Mutating a minibinder against RPAC2

The target is the probable DNA-directed RNA polymerases I and III subunit RPAC2 from Aphidomorpha.

Target sequence: MAELQDDEDIGPSELDRTFIFEDEGHTLGSLITYVLESFPETDFCAYSIRHPSENKMYLRLKVKEGNTVEDVFKHGIQELNKMLNHVKKTFKKSISAYEENTSTA

Starting binder sequence: SEIEFILDGLKEAFEDDSLAKRLVAKLNEIKPFLSDDTREYVDVFIIQFKVVRLSGDEEDEKEFVESLRPIAESNKPLFALFANVFKAIEENQ

Modelled complex:
């Protein structure tokens, strides 16, 4: 998985930044955007794939005054990880129920 | 032993981008041959691996690595799957 990079050449600020993700696409982009859009601190968040042949995903995050892009992004990643932990627990519980049901003969 | 081999390999994948890419690539390569339930687990595993790498939080990494430990006893086929994956990405194909 590619490292998260900050595009300093297009004028990053504490309130508005575009992140570049190497070798990522719609799956990760849509999940991160979904979580970040849910925050009241978020002014704007969207992802795009500018050239499919680039294998890069661009994510723009703009946040309200009193916050920083870095903190809001980090909070979003933490929330996404919590969601994935919950999904895994639900998946394990479902598998266990299935195996139990299958072996009741 | 074999469980520690898997856990150590996964820990190394958080520190080595080349190994991380090979892990993801190998998991994606084998997904079409898996049962639906196993494939769903692998899908979530890949996504969460990427998310934990973005967080860069050592506690998140440790928790994720340790989440595989229970499968050694509770899901032998899945355990064997991961063992074979880590053997393959550590060796020449």
């Amino acid at each position: 998985m590619a490292e998260l990079q900050d595009d300093e050449d297009i004028g990053p600020s504490e309130l508005d930044r575009t992140f570049i993700f190497e070798d990522e696409g719609h799956t990760l982009g849509s999940l991160i955007t979904y979580v970040l859009e849910s925050f009241p601190e978020t002014d704007f968040c969207a992802y795009s794939i500018r050239h499919p042949s680039e294998n890069k995903m661009y994510l723009r995050l703009k946040v309200k005054e009193g916050n920083t892009v870095e903190d809001v992004f980090k909070h979003g990643i933490q929330e996404l990880n919590k969601m994935l932990n919950h999904v895994k627990k639900t998946f394990k519980k479902s598998i266990s129920a299935y195996e139990e049901n299958t072996s009741t003969a | 032993s074999e469980i520690e081999f898997i856990l150590d390999g996964l820990k190394e994948a958080f520190e080595d981008d080349s190994l991380a890419k090979r892990l993801v690539a190998k998991l994606n390569e084998i997904k079409p041959f898996l049962s639906d339930d196993t494939r769903e687990y692998v899908d979530v595993f890949i996504i969460q691996f990427k998310v934990v790498r973005l967080s860069g939080d050592e506690e998140d990494e440790k928790e994720f690595v340790e989440s595989l430990r229970p499968i050694a006893e509770s899901n032998k086929p899945l355990f064997a799957l991961f063992a074979n994956v880590f053997k393959a990405i550590e060796e020449n194909q």

All complexes here are modeled and all binding outcomes are predictions, not measurements.

The first round applies Asp17→Glu + Val44→Phe + Gln48→Arg to the starting binder, and the complex is predicted to be less stable. On binder helix 3, Gln48 hydrogen-bonds to target Asn81, Asn85 and Lys88. Arginine keeps only the Asn85 bond and brings a positive charge near Lys88, a plausible penalty. Phe44 adds contact with target Leu84, while Glu17 makes no lasting contact.

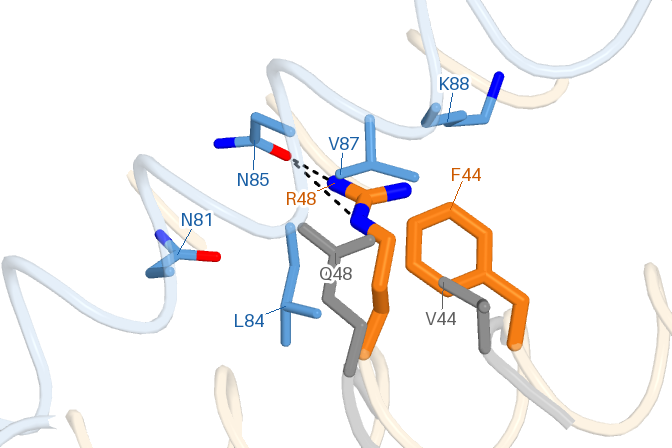
Gln48→Arg and Val44→Phe by target Asn81, Leu84, Asn85, Val87 and Lys88, with old side chains gray, new ones orange and target residues blue. These views use one predicted model apiece and draw its polar contacts as dashes; the text follows the consensus of the predictions, so the two can differ.

The Asp17→Ser + Val52→Ile + Glu63→Gln variant shows reduced predicted binding. The larger Ile52 rests against target Asn81, but the binder shifts and its Leu54 leaves target Ile77, perhaps a poor exchange. Positions 17 and 63 lose only faint contacts.

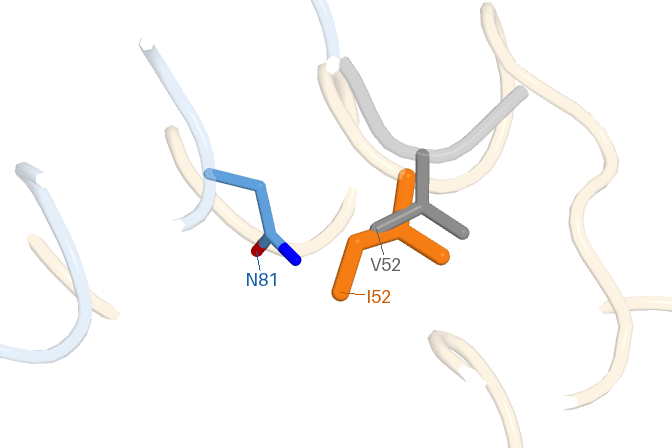
Val52→Ile beside target Asn81.

The model suggests that Lys21→Arg + Ile47→Leu leaves recognition about the same. Arg21, on helix 2, preserves the salt bridge to target Asp23. Leu47 holds target Thr27 and Leu31, though it loses Leu84. Conserving charge and hydrophobicity seems sufficient here, and the starting design remains the running best.

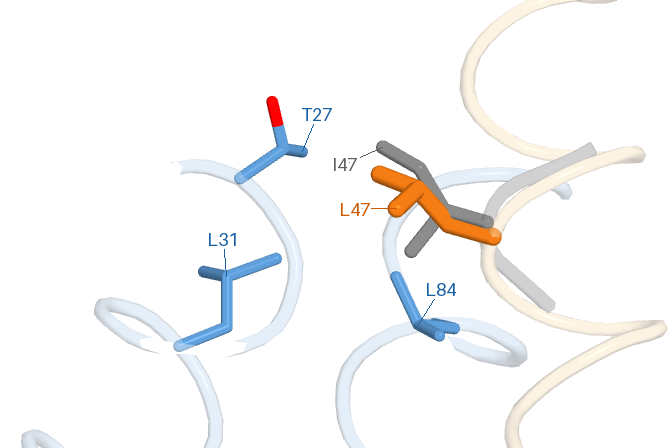
Ile47→Leu with target Thr27, Leu31 and Leu84.

With Ala20→Phe + Val44→Ala + Lys50→Ala, the binder is likely much looser than the running best. Val44 lies against target Val87 and Lys88, which alanine hardly reaches, and Ala50 cannot keep the salt bridge to target Glu24. Phe20 only grazes Glu24, and the binder moves. Losing both nonpolar contact and a charge pair probably explains the drop.

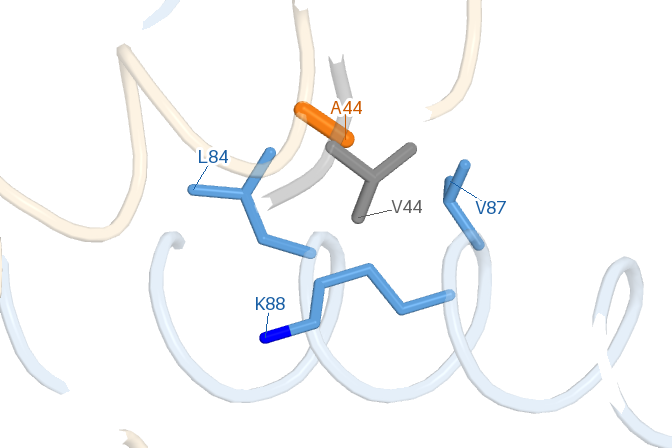
Val44→Ala with target Leu84, Val87 and Lys88.

By the model's reckoning, Glu40→Arg + Gln48→Asp makes a weaker binder. Arg40 lies against target Phe91, as glutamate did. Asp48 forms a salt bridge with target Lys88 but gives up glutamine's hydrogen bonds, and binder Ser67 loses its bond to Lys88. A charge pair apparently cannot replace that network.

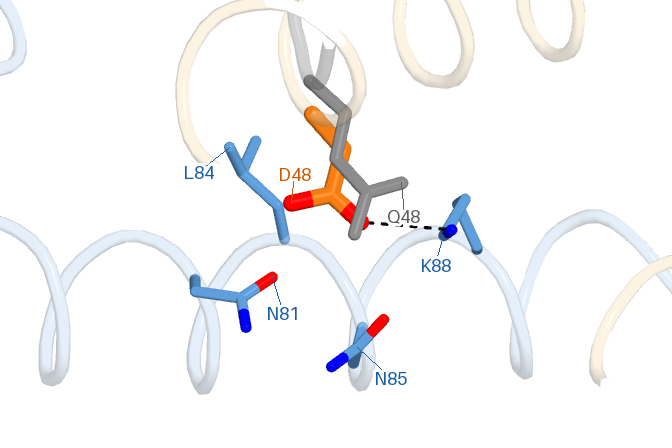
Gln48→Asp with target Asn81, Leu84, Asn85 and Lys88.

For Val51→Ala + Leu54→Val + Ser67→Thr, predicted affinity is severely compromised. Val51 sits against target Leu80, Asn81 and Leu84, whereas alanine makes only glancing contacts. Val54 keeps target Phe21 but trades Ile77 for Phe73, and the binder shifts. Thr67 still bonds to target Lys88, so the smaller hydrophobic side chains are the likelier cause.

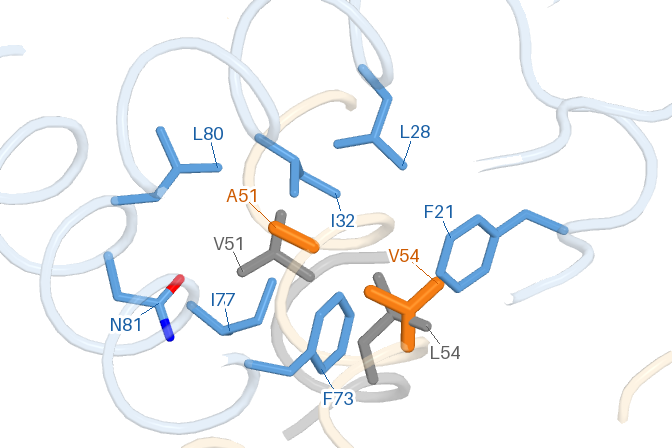
Leu54→Val and Val51→Ala among target Phe21, Leu28, Phe73, Ile77, Leu80 and Asn81.

If the binder acquires Arg53→Leu + Glu63→Gln, the complex is expected to be about as stable as before. The original residues only brush target Met1 and Asn85, respectively, so there seems little to lose. The salt bridge from binder Lys21 to target Asp23 also disappears without evident cost.

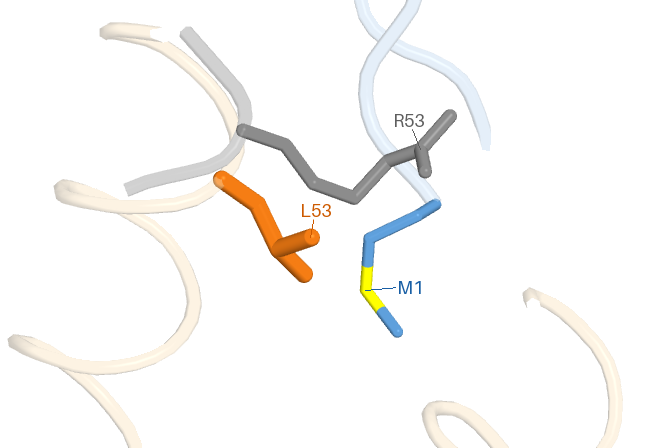
Arg53→Leu near target Met1.

The Asp17→Pro + Thr38→Tyr + Leu54→Ile variant shows improved predicted binding and becomes the running best. Ile54 keeps target Phe21 and Ile77 and adds Leu28 and Phe73, suggesting that its branching suits this hydrophobic patch. Further along helix 3, Tyr38 reaches target Ile95, which threonine did not, and binder Tyr41 joins it. Pro17 has no stable target contact. Both areas gain nonpolar contact, but their contributions cannot be separated.

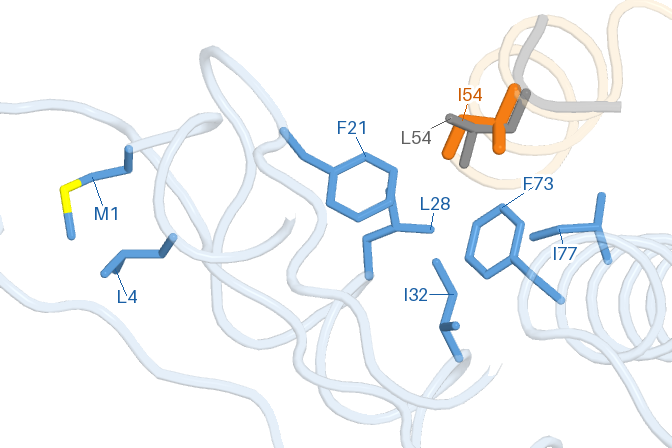
Leu54→Ile among target Phe21, Leu28, Ile32, Phe73 and Ile77.

The model suggests that Gln48→His + Ser67→Asp + Asn75→Leu greatly hinders recognition. His48 bonds to target Asn81 and Lys88 but no longer to Asn85, and Asp67, on helix 4, loses serine's bond to Lys88. Leu75, in a loop, meets target Ile95 while binder Tyr38 and Tyr41 lose it. The damage may come from both the polar network and these tyrosine contacts.

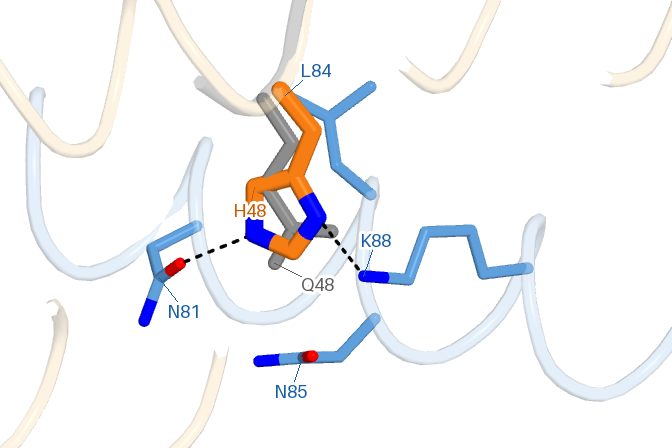
Gln48→His with target Asn81, Leu84, Asn85 and Lys88.

With Glu63→Tyr + Ser67→Leu, the binder is likely looser than the running best. Tyr63 gains contact with target Asn85, but leucine's side chain cannot make serine's hydrogen bond to target Lys88. Extra bulk on helix 4 seems a poor substitute for a polar partner.

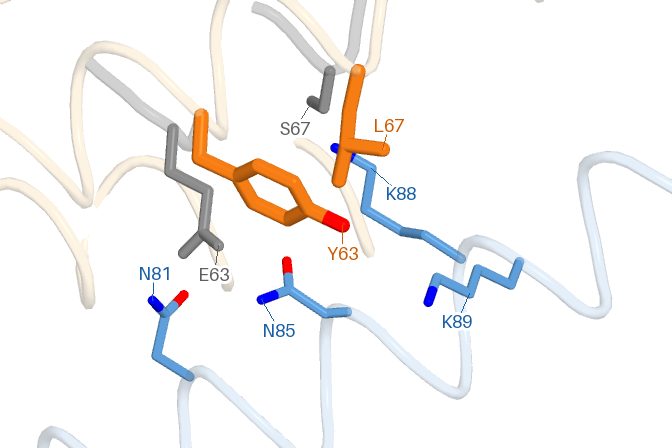
Ser67→Leu and Glu63→Tyr near target Asn81, Asn85, Lys88 and Lys89.

By the model's reckoning, Val52→Phe + Phe64→Gln + Leu78→Trp gives a far weaker binder, with no reliable placement on the target. The original residues only skim target Asn81, Lys88 and Ile95, respectively, so their contacts do not explain this. Such changes in size and polarity might disturb the binder's own fold.

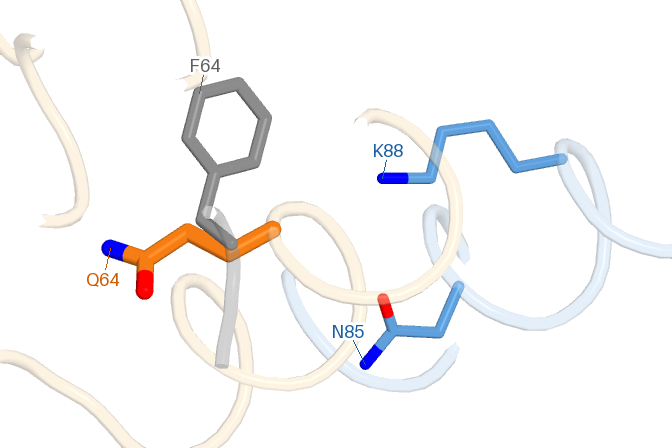
Phe64→Gln near target Asn85 and Lys88, with the variant overlaid on the earlier design's pose.

For Lys21→Arg + Val44→Asp + Lys50→His, predicted affinity falls sharply, and the binding arrangement is uncertain. Aspartate would put a charge where valine lies against target Val87, Lys88 and Phe91, a largely nonpolar contact. Histidine, shorter than lysine and mostly neutral, is unlikely to keep the salt bridge to target Glu24. Arg21 was tolerated earlier, so suspicion falls on the other two.

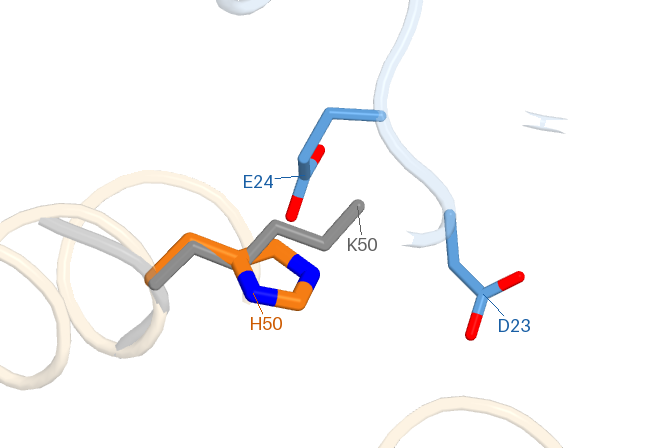
Lys50→His near target Asp23 and Glu24, with the variant overlaid on the earlier design's pose.

Assuming the binder takes on Glu40→Lys + Ser55→Gly + Asn75→Ala, the modeled complex is less stable. Lys40 still meets target Phe91, and positions 55 and 75 remain marginal. Nearby contacts rearrange, with binder Ile54 exchanging target Phe73 for Ile32. No clear cause emerges from the contacts, though glycine may loosen helix 3.

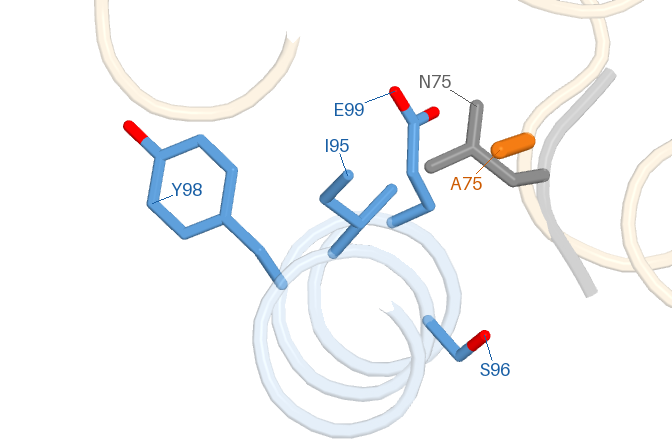
Asn75→Ala near target Ile95, Ser96, Tyr98 and Glu99.

The Leu19→Val + Lys62→Arg + Asn75→His variant shows essentially unchanged predicted binding. Positions 19 and 62 do not engage the target before or after. His75 settles against target Ile95 as binder Tyr41 lets go of it, which may be an even trade. The running best is retained.

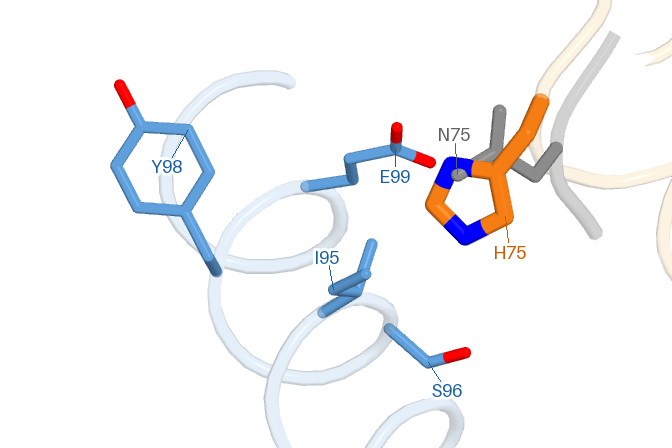
Asn75→His near target Ile95, Ser96, Tyr98 and Glu99.

The model suggests that Glu40→Arg + Ser67→Asp enhances recognition, and this variant becomes the running best. Arg40 keeps the contact with target Phe91. Asp67 exchanges serine's bond to target Lys88 for a salt bridge with Lys89 and a backbone hydrogen bond with Lys92, a sensible fit for this lysine-rich stretch. Binder Asp37, Val44 and Gln48 also gain contact with target Ile95, Leu84 and Asn85, respectively. Each mutation appeared earlier in a losing variant that also replaced Gln48, so their value may depend on keeping it.

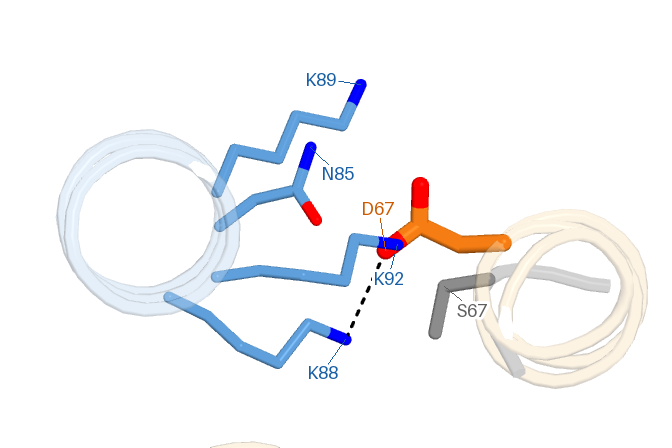
Ser67→Asp with target Asn85, Lys88, Lys89 and Lys92.

With Lys62→Arg + Ile71→Leu + Asn75→His, binding is likely on par with the running best. Leu71 leans on target Lys92, and His75 hydrogen-bonds to the Lys92 backbone and to target Ser96, while Arg62 stays out of contact. Binder Asp67, however, loses its bonds to Lys89 and Lys92. Gains and losses appear to cancel, and the mutations are not kept.

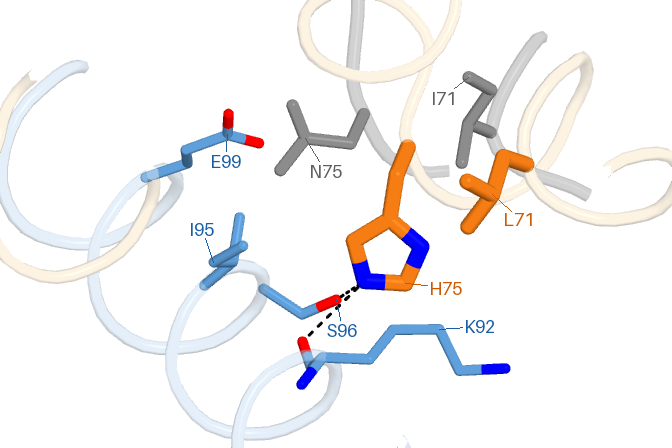
Asn75→His and Ile71→Leu with target Lys92, Ile95, Ser96 and Glu99.

By the model's reckoning, Ile54→Gln + Ser55→Ala + Asp67→Val makes a much weaker binder, which cannot be placed with confidence. Glutamine would bring a polar amide against target Phe21, Phe73 and Ile77, and valine cannot pair with target Lys89. Either mismatch could be responsible, whereas Ser55 had only a faint contact with Ile77 to lose.

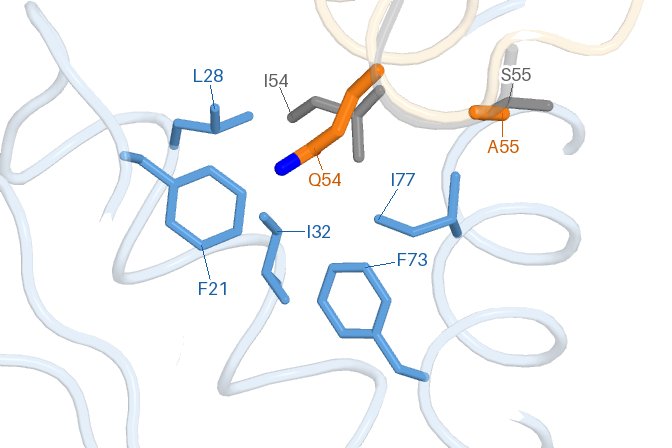
Ile54→Gln and Ser55→Ala near target Phe21, Leu28, Ile32, Phe73 and Ile77, with the variant overlaid on the earlier design's pose.

The best design overall carries Asp17→Pro + Thr38→Tyr + Glu40→Arg + Leu54→Ile + Ser67→Asp. It is predicted to bind better than the starting design, with a confidently modeled interface.

Final binder sequence: SEIEFILDGLKEAFEDPSLAKRLVAKLNEIKPFLSDDYRRYVDVFIIQFKVVRISGDEEDEKEFVEDLRPIAESNKPLFALFANVFKAIEENQ

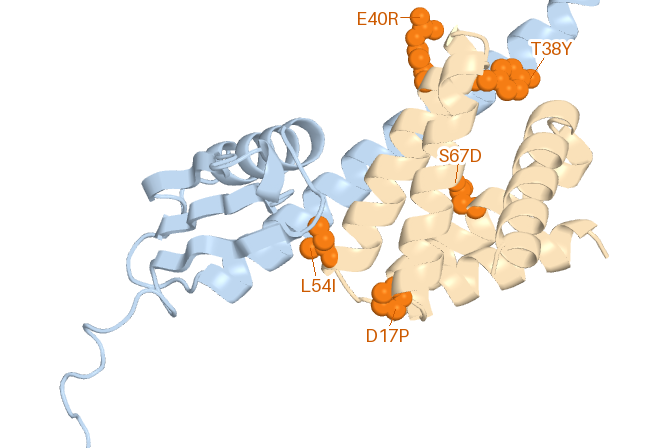
The whole final complex, with the target pale blue, the binder pale orange and side chains that differ from the start as orange spheres.

For this target, the predictions favor a hydrophobic face along binder helix 3. Ile54 covers target Phe21, Phe73 and Ile77, Val51 meets Leu80 and Leu84, isoleucine or leucine at 47 meets Thr27 and Leu31, and Val44 lies against Leu84, Val87 and Phe91. Binder Tyr38, Arg40 and Tyr41 extend this face over target Phe91 and Ile95, with Tyr38 also hydrogen-bonding to Glu99.

The favored polar partners are binder Gln48 for target Asn81, Asn85 and Lys88, and binder Lys50 for target Glu24. With Gln48 in place, aspartate at 67 suits target Lys89. Lysine or arginine at 21 can pair with target Asp23, though that bridge seems dispensable.

The predictions argue against replacing Gln48, shrinking the side chains at 44, 51 or 54, placing polar groups at 44 or 54, removing the charge at 50, or making 67 nonpolar. Extra contacts at 52, 63, 71 and 75 bring no predicted gain in the combinations tried. Because the mutations always come in groups, each of these preferences is an inference.